Q: A loop glycine, with no side chain to cover its backbone, sits within the binding site on this target, a bacterial UrcA family protein.

The target's sequence is: MRAFPAAGAIIVMLVSAPDAVAQTIRTTATEAHWKSGVVQLAIKADLPDDCTRLVRAIAKGVTTRTLAVEVTVVREPTAQCGRSAGRVERSYSYNFPGITQAATAVTLRFLRDGQELGRETTPIAASTPIRR

The starting minibinder, 79 residues long, is: QEEEDFTQFKSFEDFIKFFKEWRKSNPEVKEILKRLKKLGGRVTLEDLKRFEKELEAKEIYDHVNLIKAYELAIKARQQ

Computed backbone of the complex, before any changes:
């Protein structure tokens, strides 16, 4: 049977999204709380592979009541990583001491080699004096 | 621009109190604390940025963030 349909009706748009998505940093949970002059940040990060990790979170300043944070992402293959197929989830905690409650949100920029792999803004929950 | 003080620090002594209580057993933090105390309230933004770079090279990021918070307090008071 020689039914060769003309190739032209189906243009697969070359979406680079699979590679871009595989390299992005996402979070499955982000919580920020203010307590006693410290912004405490907890992240469950969805990472591209088990050789990828978050190594530091650095405050860059406060503008418009938002604490700007840059999170450095590295990928370092070792003998103990690269064996899992696919994305992994890891938990991280960071502290930003000396910040008042006037800061009401945190913006995270996830950077690897200066390239932004993700961005997220999360409200800062204030500790209340309400007894429980 | 920065009329509202976003920091907890009313004085150098407040900053030093936070700096001392955070990871106070770390010998690298103790060394920098000793140098900060020697400068006292005369510490400049340039001094603080130098300490940031030293702490960052030692991967002591919580104290980098603490110094950056004190820089905001100094900037708020200069004007």
């Amino acid at each position: 049977m020689r039914a060769f349909p003309a190739a032209g009706a189906i243009i697969v748009m070359l979406v680079s999204a699979p590679d871009a998505v595989a390299q992005t940093i996402r979070t499955t949970a982000t919580e920020a709380h203010w307590k006693s002059g410290v912004v405490q940040l907890a992240i469950k990060a969805d990472l591209p592979d088990d050789c990828t990790r978050l190594v530091r979170a650095i405050a860059k300043g406060v503008t418009t009541r938002t604490l700007a944070v840059e999170v450095t992402v590295v990928r370092e293959p070792t003998a103990q990583c690269g064996r899992s197929a696919g994305r992994v989830e890891r938990s991280y905690s960071y502290n930003f001491p000396g910040i008042t409650q006037a800061a009401t949100a945190v913006t995270l920029r996830f950077l690897r080699d200066g390239q932004e792999l993700g961005r997220e803004t999360t409200p800062i929950a204030a500790s209340t004096p309400i007894r429980r | 621009q920065e009329e509202e003080d976003f920091t907890q620090f009313k004085s150098f002594e407040d900053f030093i109190k936070f700096f001392k209580e955070w990871r106070k057993s770390n010998p690298e933090v103790k060394e920098i604390l000793k140098r900060l105390k020697k400068l006292g309230g005369r510490v400049t933004l340039e001094d603080l940025k130098r300490f940031e770079k030293e702490l960052e090279a030692k991967e002591i990021y919580d104290h980098v963030n603490l110094i950056k918070a004190y820089e905001l307090a100094i900037k708020a008071r200069q004007q």

How should I read the comparisons?

A: Every structure and binding effect here is computed rather than measured. Each round swaps binder residues in the current lead, the best design so far.

Q: Round one makes Asp5Glu and Ala69Met. Asp5 grazes target Thr100, and Ala69, in helix 5, rests on that target glycine, Gly98. Is affinity gained or lost?

A: Predicted affinity rises, making this the current lead. Glu5's backbone hydrogen-bonds to target Thr100, and Met69 packs against target Ile99. Methionine's longer nonpolar chain may fill space that alanine leaves, though either swap could be responsible.

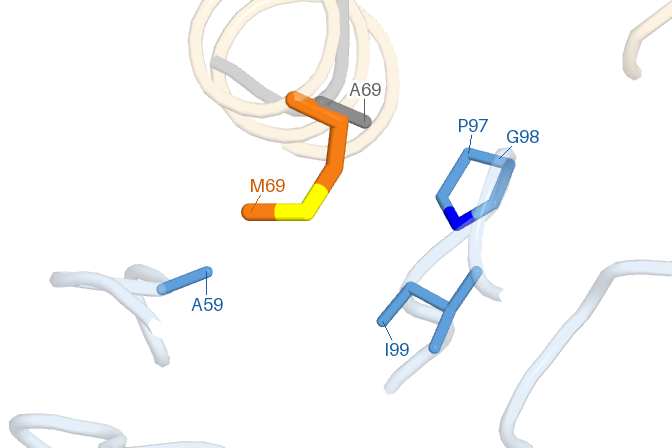
Ala69Met beside target Gly98 and Ile99, with the old side chain gray, the new one orange and target residues blue. Dashes in these pictures mark polar contacts in a single prediction; the text counts only contacts that most of the models share.

Q: Round two makes Glu2Tyr and Phe9Leu. Glu2 brushes target Arg65, and loop residue Phe9 lies against target Gly98. Is this a better binder?

A: No, it is predicted to be poorer, so the lead stands. Tyr2 only skims target Gly61 and Val62, while Leu9 still meets Gly98. Losing either a negative charge near arginine or a flat ring over glycine might explain it.

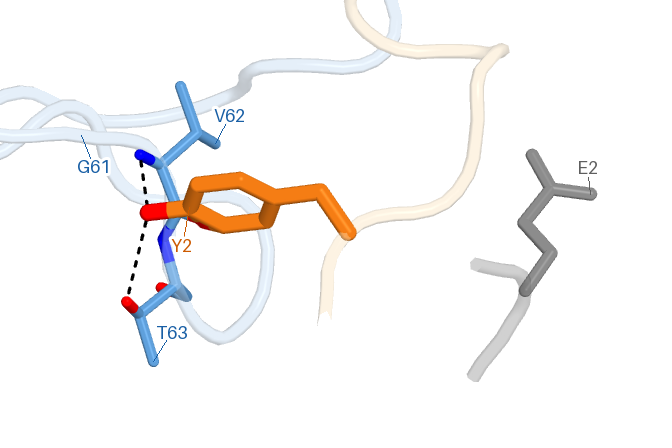
Glu2Tyr near target Gly61, Val62 and Thr63, with the old binder overlaid on the new pose.

Q: Round three combines Phe6Leu, Ile60Leu and Leu72Phe. Phe6, in helix 1, sits among target Val62, Arg65, Ala102 and Ala103; Ile60 makes no lasting contact; Leu72 grazes target Val62. How does recognition change?

A: Modelled recognition improves, and all three swaps carry forward. Leu6 keeps those neighbours and a backbone bond to target Thr100, adding Thr63. Phe72 spreads across target Ala59 through Val62, while Leu60 stays uninvolved. The broad ring plausibly covers that strand better, but its contribution isn't isolated.

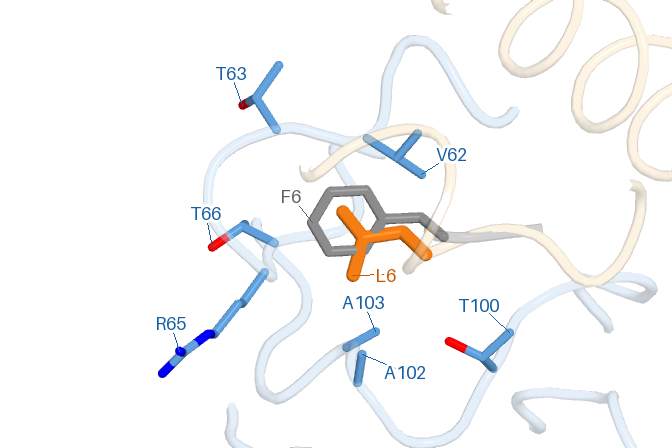
Phe6Leu among target Val62, Thr63, Arg65 and Ala102.

Q: Round four makes Val64Ile, Asn65Thr and Leu66Phe in helix 5. Val64 touches target Ile58, Leu66 touches target Pro97, and Asn65 hydrogen-bonds to the target backbone at Ala57, Ala59 and Asn95. True or false: binding stays about equal?

A: False; predicted binding is far worse, and no reliable pose emerges. Threonine probably cannot reproduce the bonds of asparagine's amide, and the bulkier neighbours may crowd the interface.

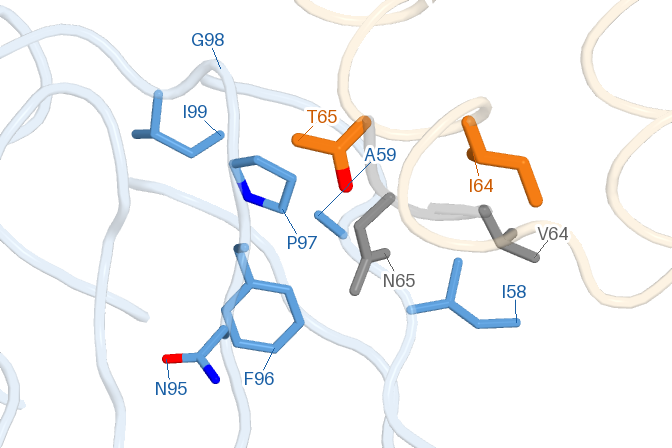
Asn65Thr and Val64Ile near target Ile58, Ala59 and Asn95.

Q: Round five makes Gln8Lys, Tyr61Arg and Asp62Gln. Gln8 hydrogen-bonds to target Gly98 and Ile99, Tyr61 leans on target Arg56 and Ile58, and Asp62 bonds to target Asn95. Could this boost binding?

A: No, expected binding drops sharply, leaving the binder's placement uncertain. Each swap makes the binder more positive, which may suit a site bearing arginines and lysine poorly, besides disturbing those bonds.

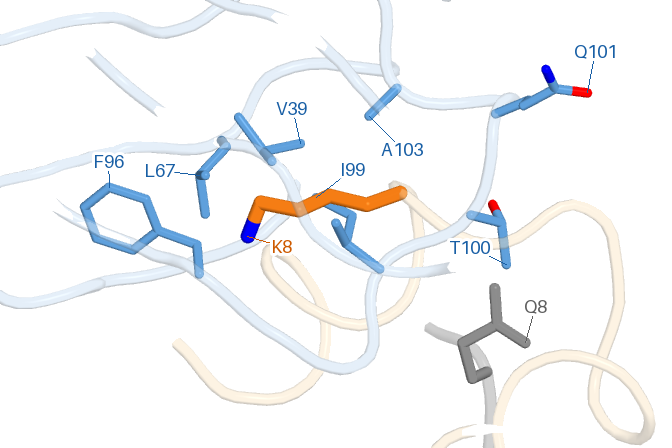
Gln8Lys, overlaid on the earlier pose, near target Ile99 and Thr100.

Q: Round six pairs Arg23Gln with Met69Gln. Loop residue Arg23 brushes target Asn95, and Met69 now rests on target Gly98. Does affinity rise or fall?

A: Predicted affinity falls steeply, with no dependable pose. Glutamine is about methionine's size, but burying its polar amide may be costly.

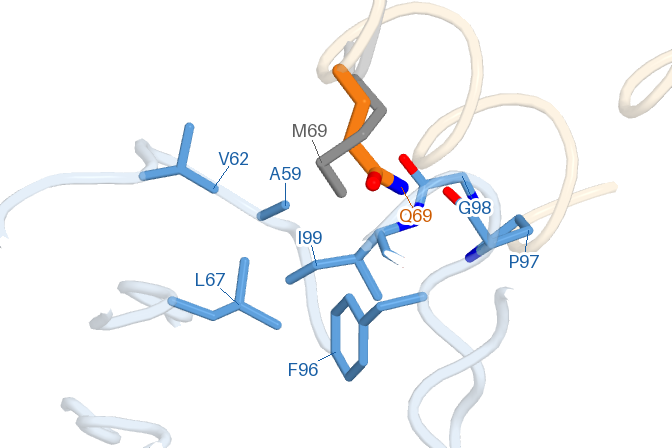
Met69Gln, overlaid on the earlier pose, near target Phe96 and Gly98.

Q: Round seven pairs Met69Gln with Glu3Leu. Glu3, in helix 1, skims target Val62 and Thr63. Is this version better than the lead?

A: No, it is modelled as much poorer, again without a trustworthy pose. The shared swap points toward Met69Gln as the cause, although it is never tested alone.

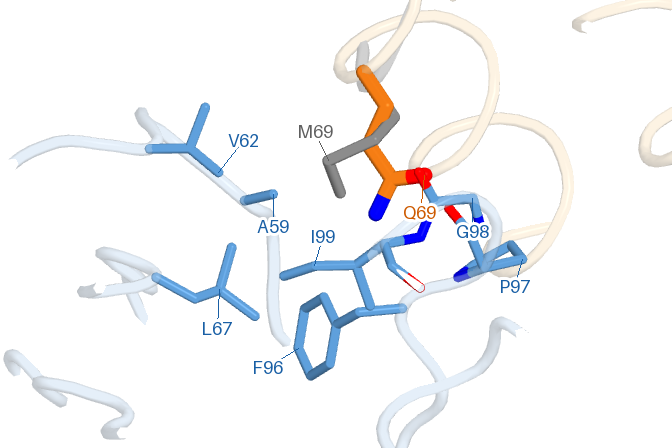
Met69Gln, overlaid on the earlier pose, near target Ala59, Val62 and Leu67.

Q: Round eight makes Thr7Phe and Lys34Glu. Loop residue Thr7 lightly touches target Val62 and Gly98 through Thr100; Lys34, in helix 3, has no steady partner. What happens to recognition?

A: Predicted recognition improves, and this becomes the current lead. Phe7 settles against target Val62, which binder Phe72 releases, and Met69 gains target Phe96. Glu34 stays off the interface. Added nonpolar packing seems the likelier cause, though the charge reversal could contribute.

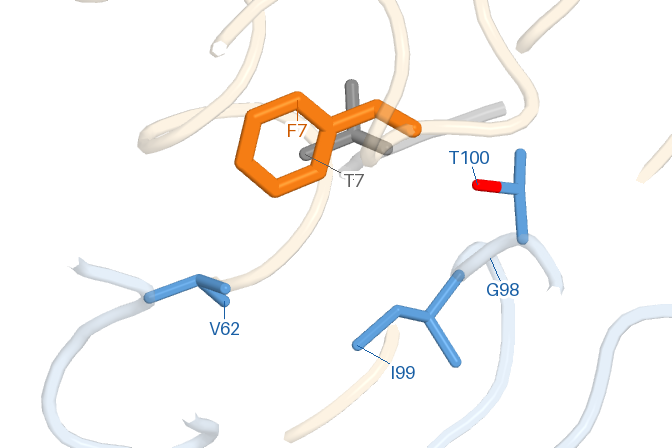
Thr7Phe beside target Val62, Gly98, Ile99 and Thr100.

Q: Round nine makes Glu21Asp and Lys30Ala, in helices 2 and 3, neither in regular contact with the target. True or false: variant and lead bind about equally?

A: True, by prediction, and the lead is retained. Neither new residue engages the target, which probably explains the tolerance.

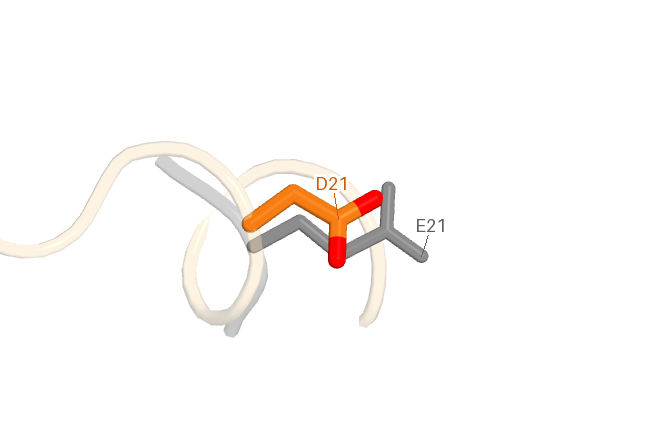
Glu21Asp, with no target residue close enough to draw.

Q: Round ten makes Glu5Tyr, Phe7Thr and Phe72Glu. Glu5 now forms a salt bridge with target Arg65, while the two rings cover target Ala59 through Val62. Could binding strengthen?

A: No, computed binding weakens greatly. Tyr5 keeps only the backbone bond to target Thr100, Thr7 makes glancing contacts, and Glu72 disengages. Binder Asp62 also loses target Asn95. Giving up a charge pair and both rings probably removes too much support.

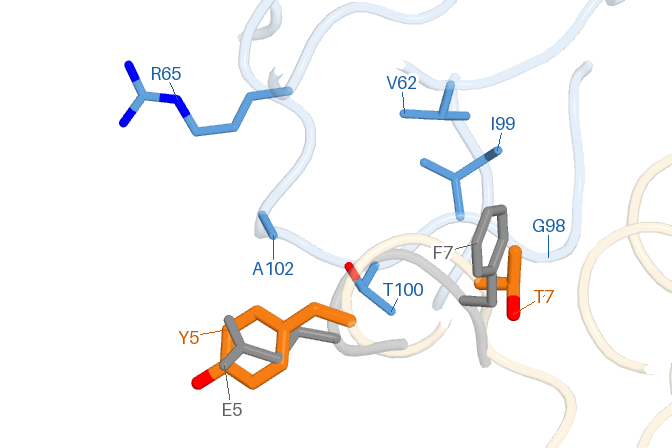
Glu5Tyr and Phe7Thr near target Val62, Arg65 and Thr100.

Q: Round eleven makes Glu5Arg, at that salt bridge, and Lys68Arg. Lys68 lies on target Ile58, near the similarly charged target Lys60. Is affinity gained or lost?

A: Neither; predicted affinity is about conserved, and the lead stays. Arg5 loses the bridge but keeps its backbone bond, while Arg68 adds a hydrogen bond to target Ala59's backbone. The changes may cancel, or the bridge may matter little.

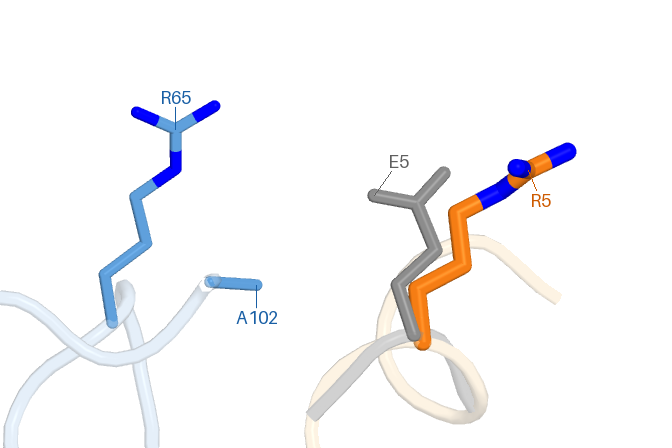
Glu5Arg beside target Arg65 and Ala102.

Q: Round twelve makes Phe7Leu, Tyr61Trp and Asp62Asn. On the target, Phe7 meets Val62, Tyr61 meets Arg56 and Ile58, and Asp62 bonds to Asn95. Does this make a better binder?

A: No, a far poorer one in the prediction. Trp61 keeps tyrosine's partners, but Leu7 leaves Val62 and Asn62 loses the bonds to Asn95. Binder Glu5 and Leu6 also release target Arg65, suggesting that two separate patches loosen together.

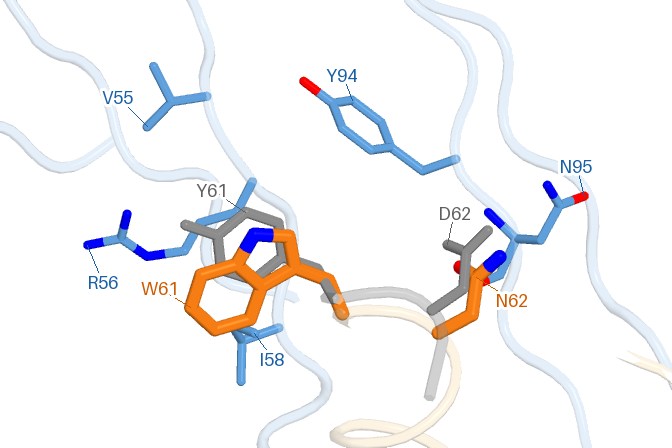
Tyr61Trp and Asp62Asn near target Arg56, Ile58 and Asn95.

Q: Round thirteen makes Leu6Lys, Gln8Asp and Phe18Met. Leu6 and Gln8 pair backbone to backbone with target Thr100 and Gly98, respectively; Phe18, in helix 2, covers target Gly37, Pro97 and Gly98. How is recognition affected?

A: Modelled recognition worsens severely. Lys6 and Asp8 scarcely reach the target, and Met18 retains only Pro97. Charged groups probably fit these close-packed positions badly, pulling the backbone pairing apart.

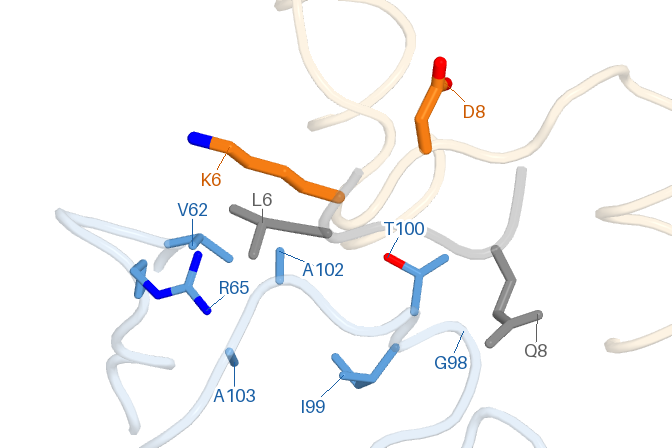
Leu6Lys and Gln8Asp near target Val62, Arg65, Gly98 and Thr100.

Q: Round fourteen makes Asn65Leu and Met69Leu. Asn65 bonds to the backbone of the target's strands, and Met69 touches target Phe96 and Gly98. True or false: binding is on par with the lead?

A: False; it is predicted to be much worse, with no credible pose. Leucine's side chain cannot hydrogen-bond, a likely problem at 65, and its branching may fit poorly at 69.

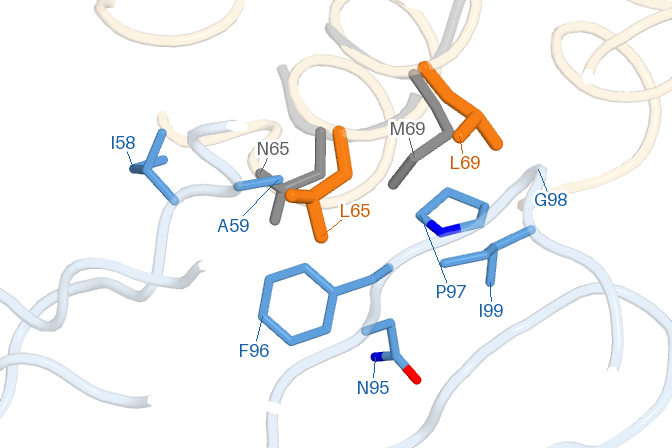
Met69Leu and Asn65Leu, overlaid on the earlier pose, near target Ala59, Asn95 and Phe96.

Q: Round fifteen combines Met69Leu with Phe7Pro, replacing the ring on target Val62. Could that boost binding?

A: No, expected binding is greatly reduced. The pose shifts: Pro7's backbone bonds to target Gln101, Leu69 moves to target Ile99, and Glu5 loses target Arg65 and Thr100. Proline's rigidity may redirect the loop, though Leu69 could share the blame.

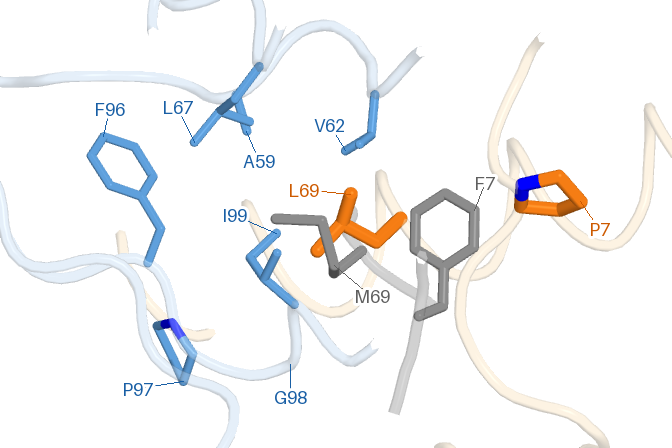
Met69Leu and Phe7Pro near target Val62, Phe96 and Ile99.

Q: Round sixteen makes Phe18Tyr and Val64Thr. Phe18 lies over target Gly37, Pro97 and Gly98, and Val64 against target Ile58. Does affinity rise or fall?

A: Predicted affinity falls heavily, and the pose is too uncertain for contacts to explain why. Both swaps add a hydroxyl at a nonpolar contact, where it may lack a partner.

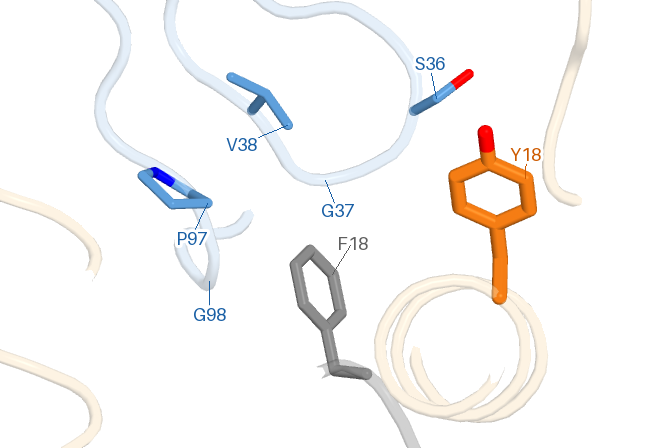
Phe18Tyr, overlaid on the earlier pose, near target Gly37, Pro97 and Gly98.

Q: Which design is best overall?

A: The lead from round eight, predicted to bind far better than the start, with a confidently modelled interface. It carries Asp5Glu, Phe6Leu, Thr7Phe, Lys34Glu, Ile60Leu, Ala69Met and Leu72Phe.

Its sequence is: QEEEELFQFKSFEDFIKFFKEWRKSNPEVKEILERLKKLGGRVTLEDLKRFEKELEAKELYDHVNLIKMYEFAIKARQQ

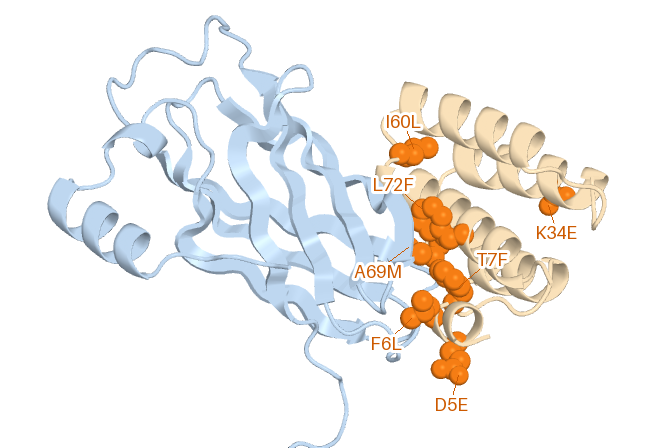
The whole final complex, with the target pale blue, the binder pale orange and side chains that differ from the start as orange spheres.

Q: What does this target want from a binder?

A: The predictions favor nonpolar packing around hydrogen bonds to the target's backbone. Near the binder's beginning, that means leucine at 6 and phenylalanine at 7 against target Val62, with glutamine at 8 and phenylalanine at 18 along the target's Gly98 loop. In helix 5, they favor an aromatic ring at 61, aspartate at 62 and asparagine at 65 for hydrogen bonding, nonpolar valine and leucine at 64 and 66, flexible methionine at 69, and phenylalanine at 72.

They disfavor variants with charges at 6, 8 or 72, proline at 7, hydroxyls at 18 and 64, a lost amide at 65, or glutamine or leucine at 69. Positions 21 and 30 look tolerant, as does arginine at 5 and 68 together. Because the swaps always come in groups, each preference remains an inference.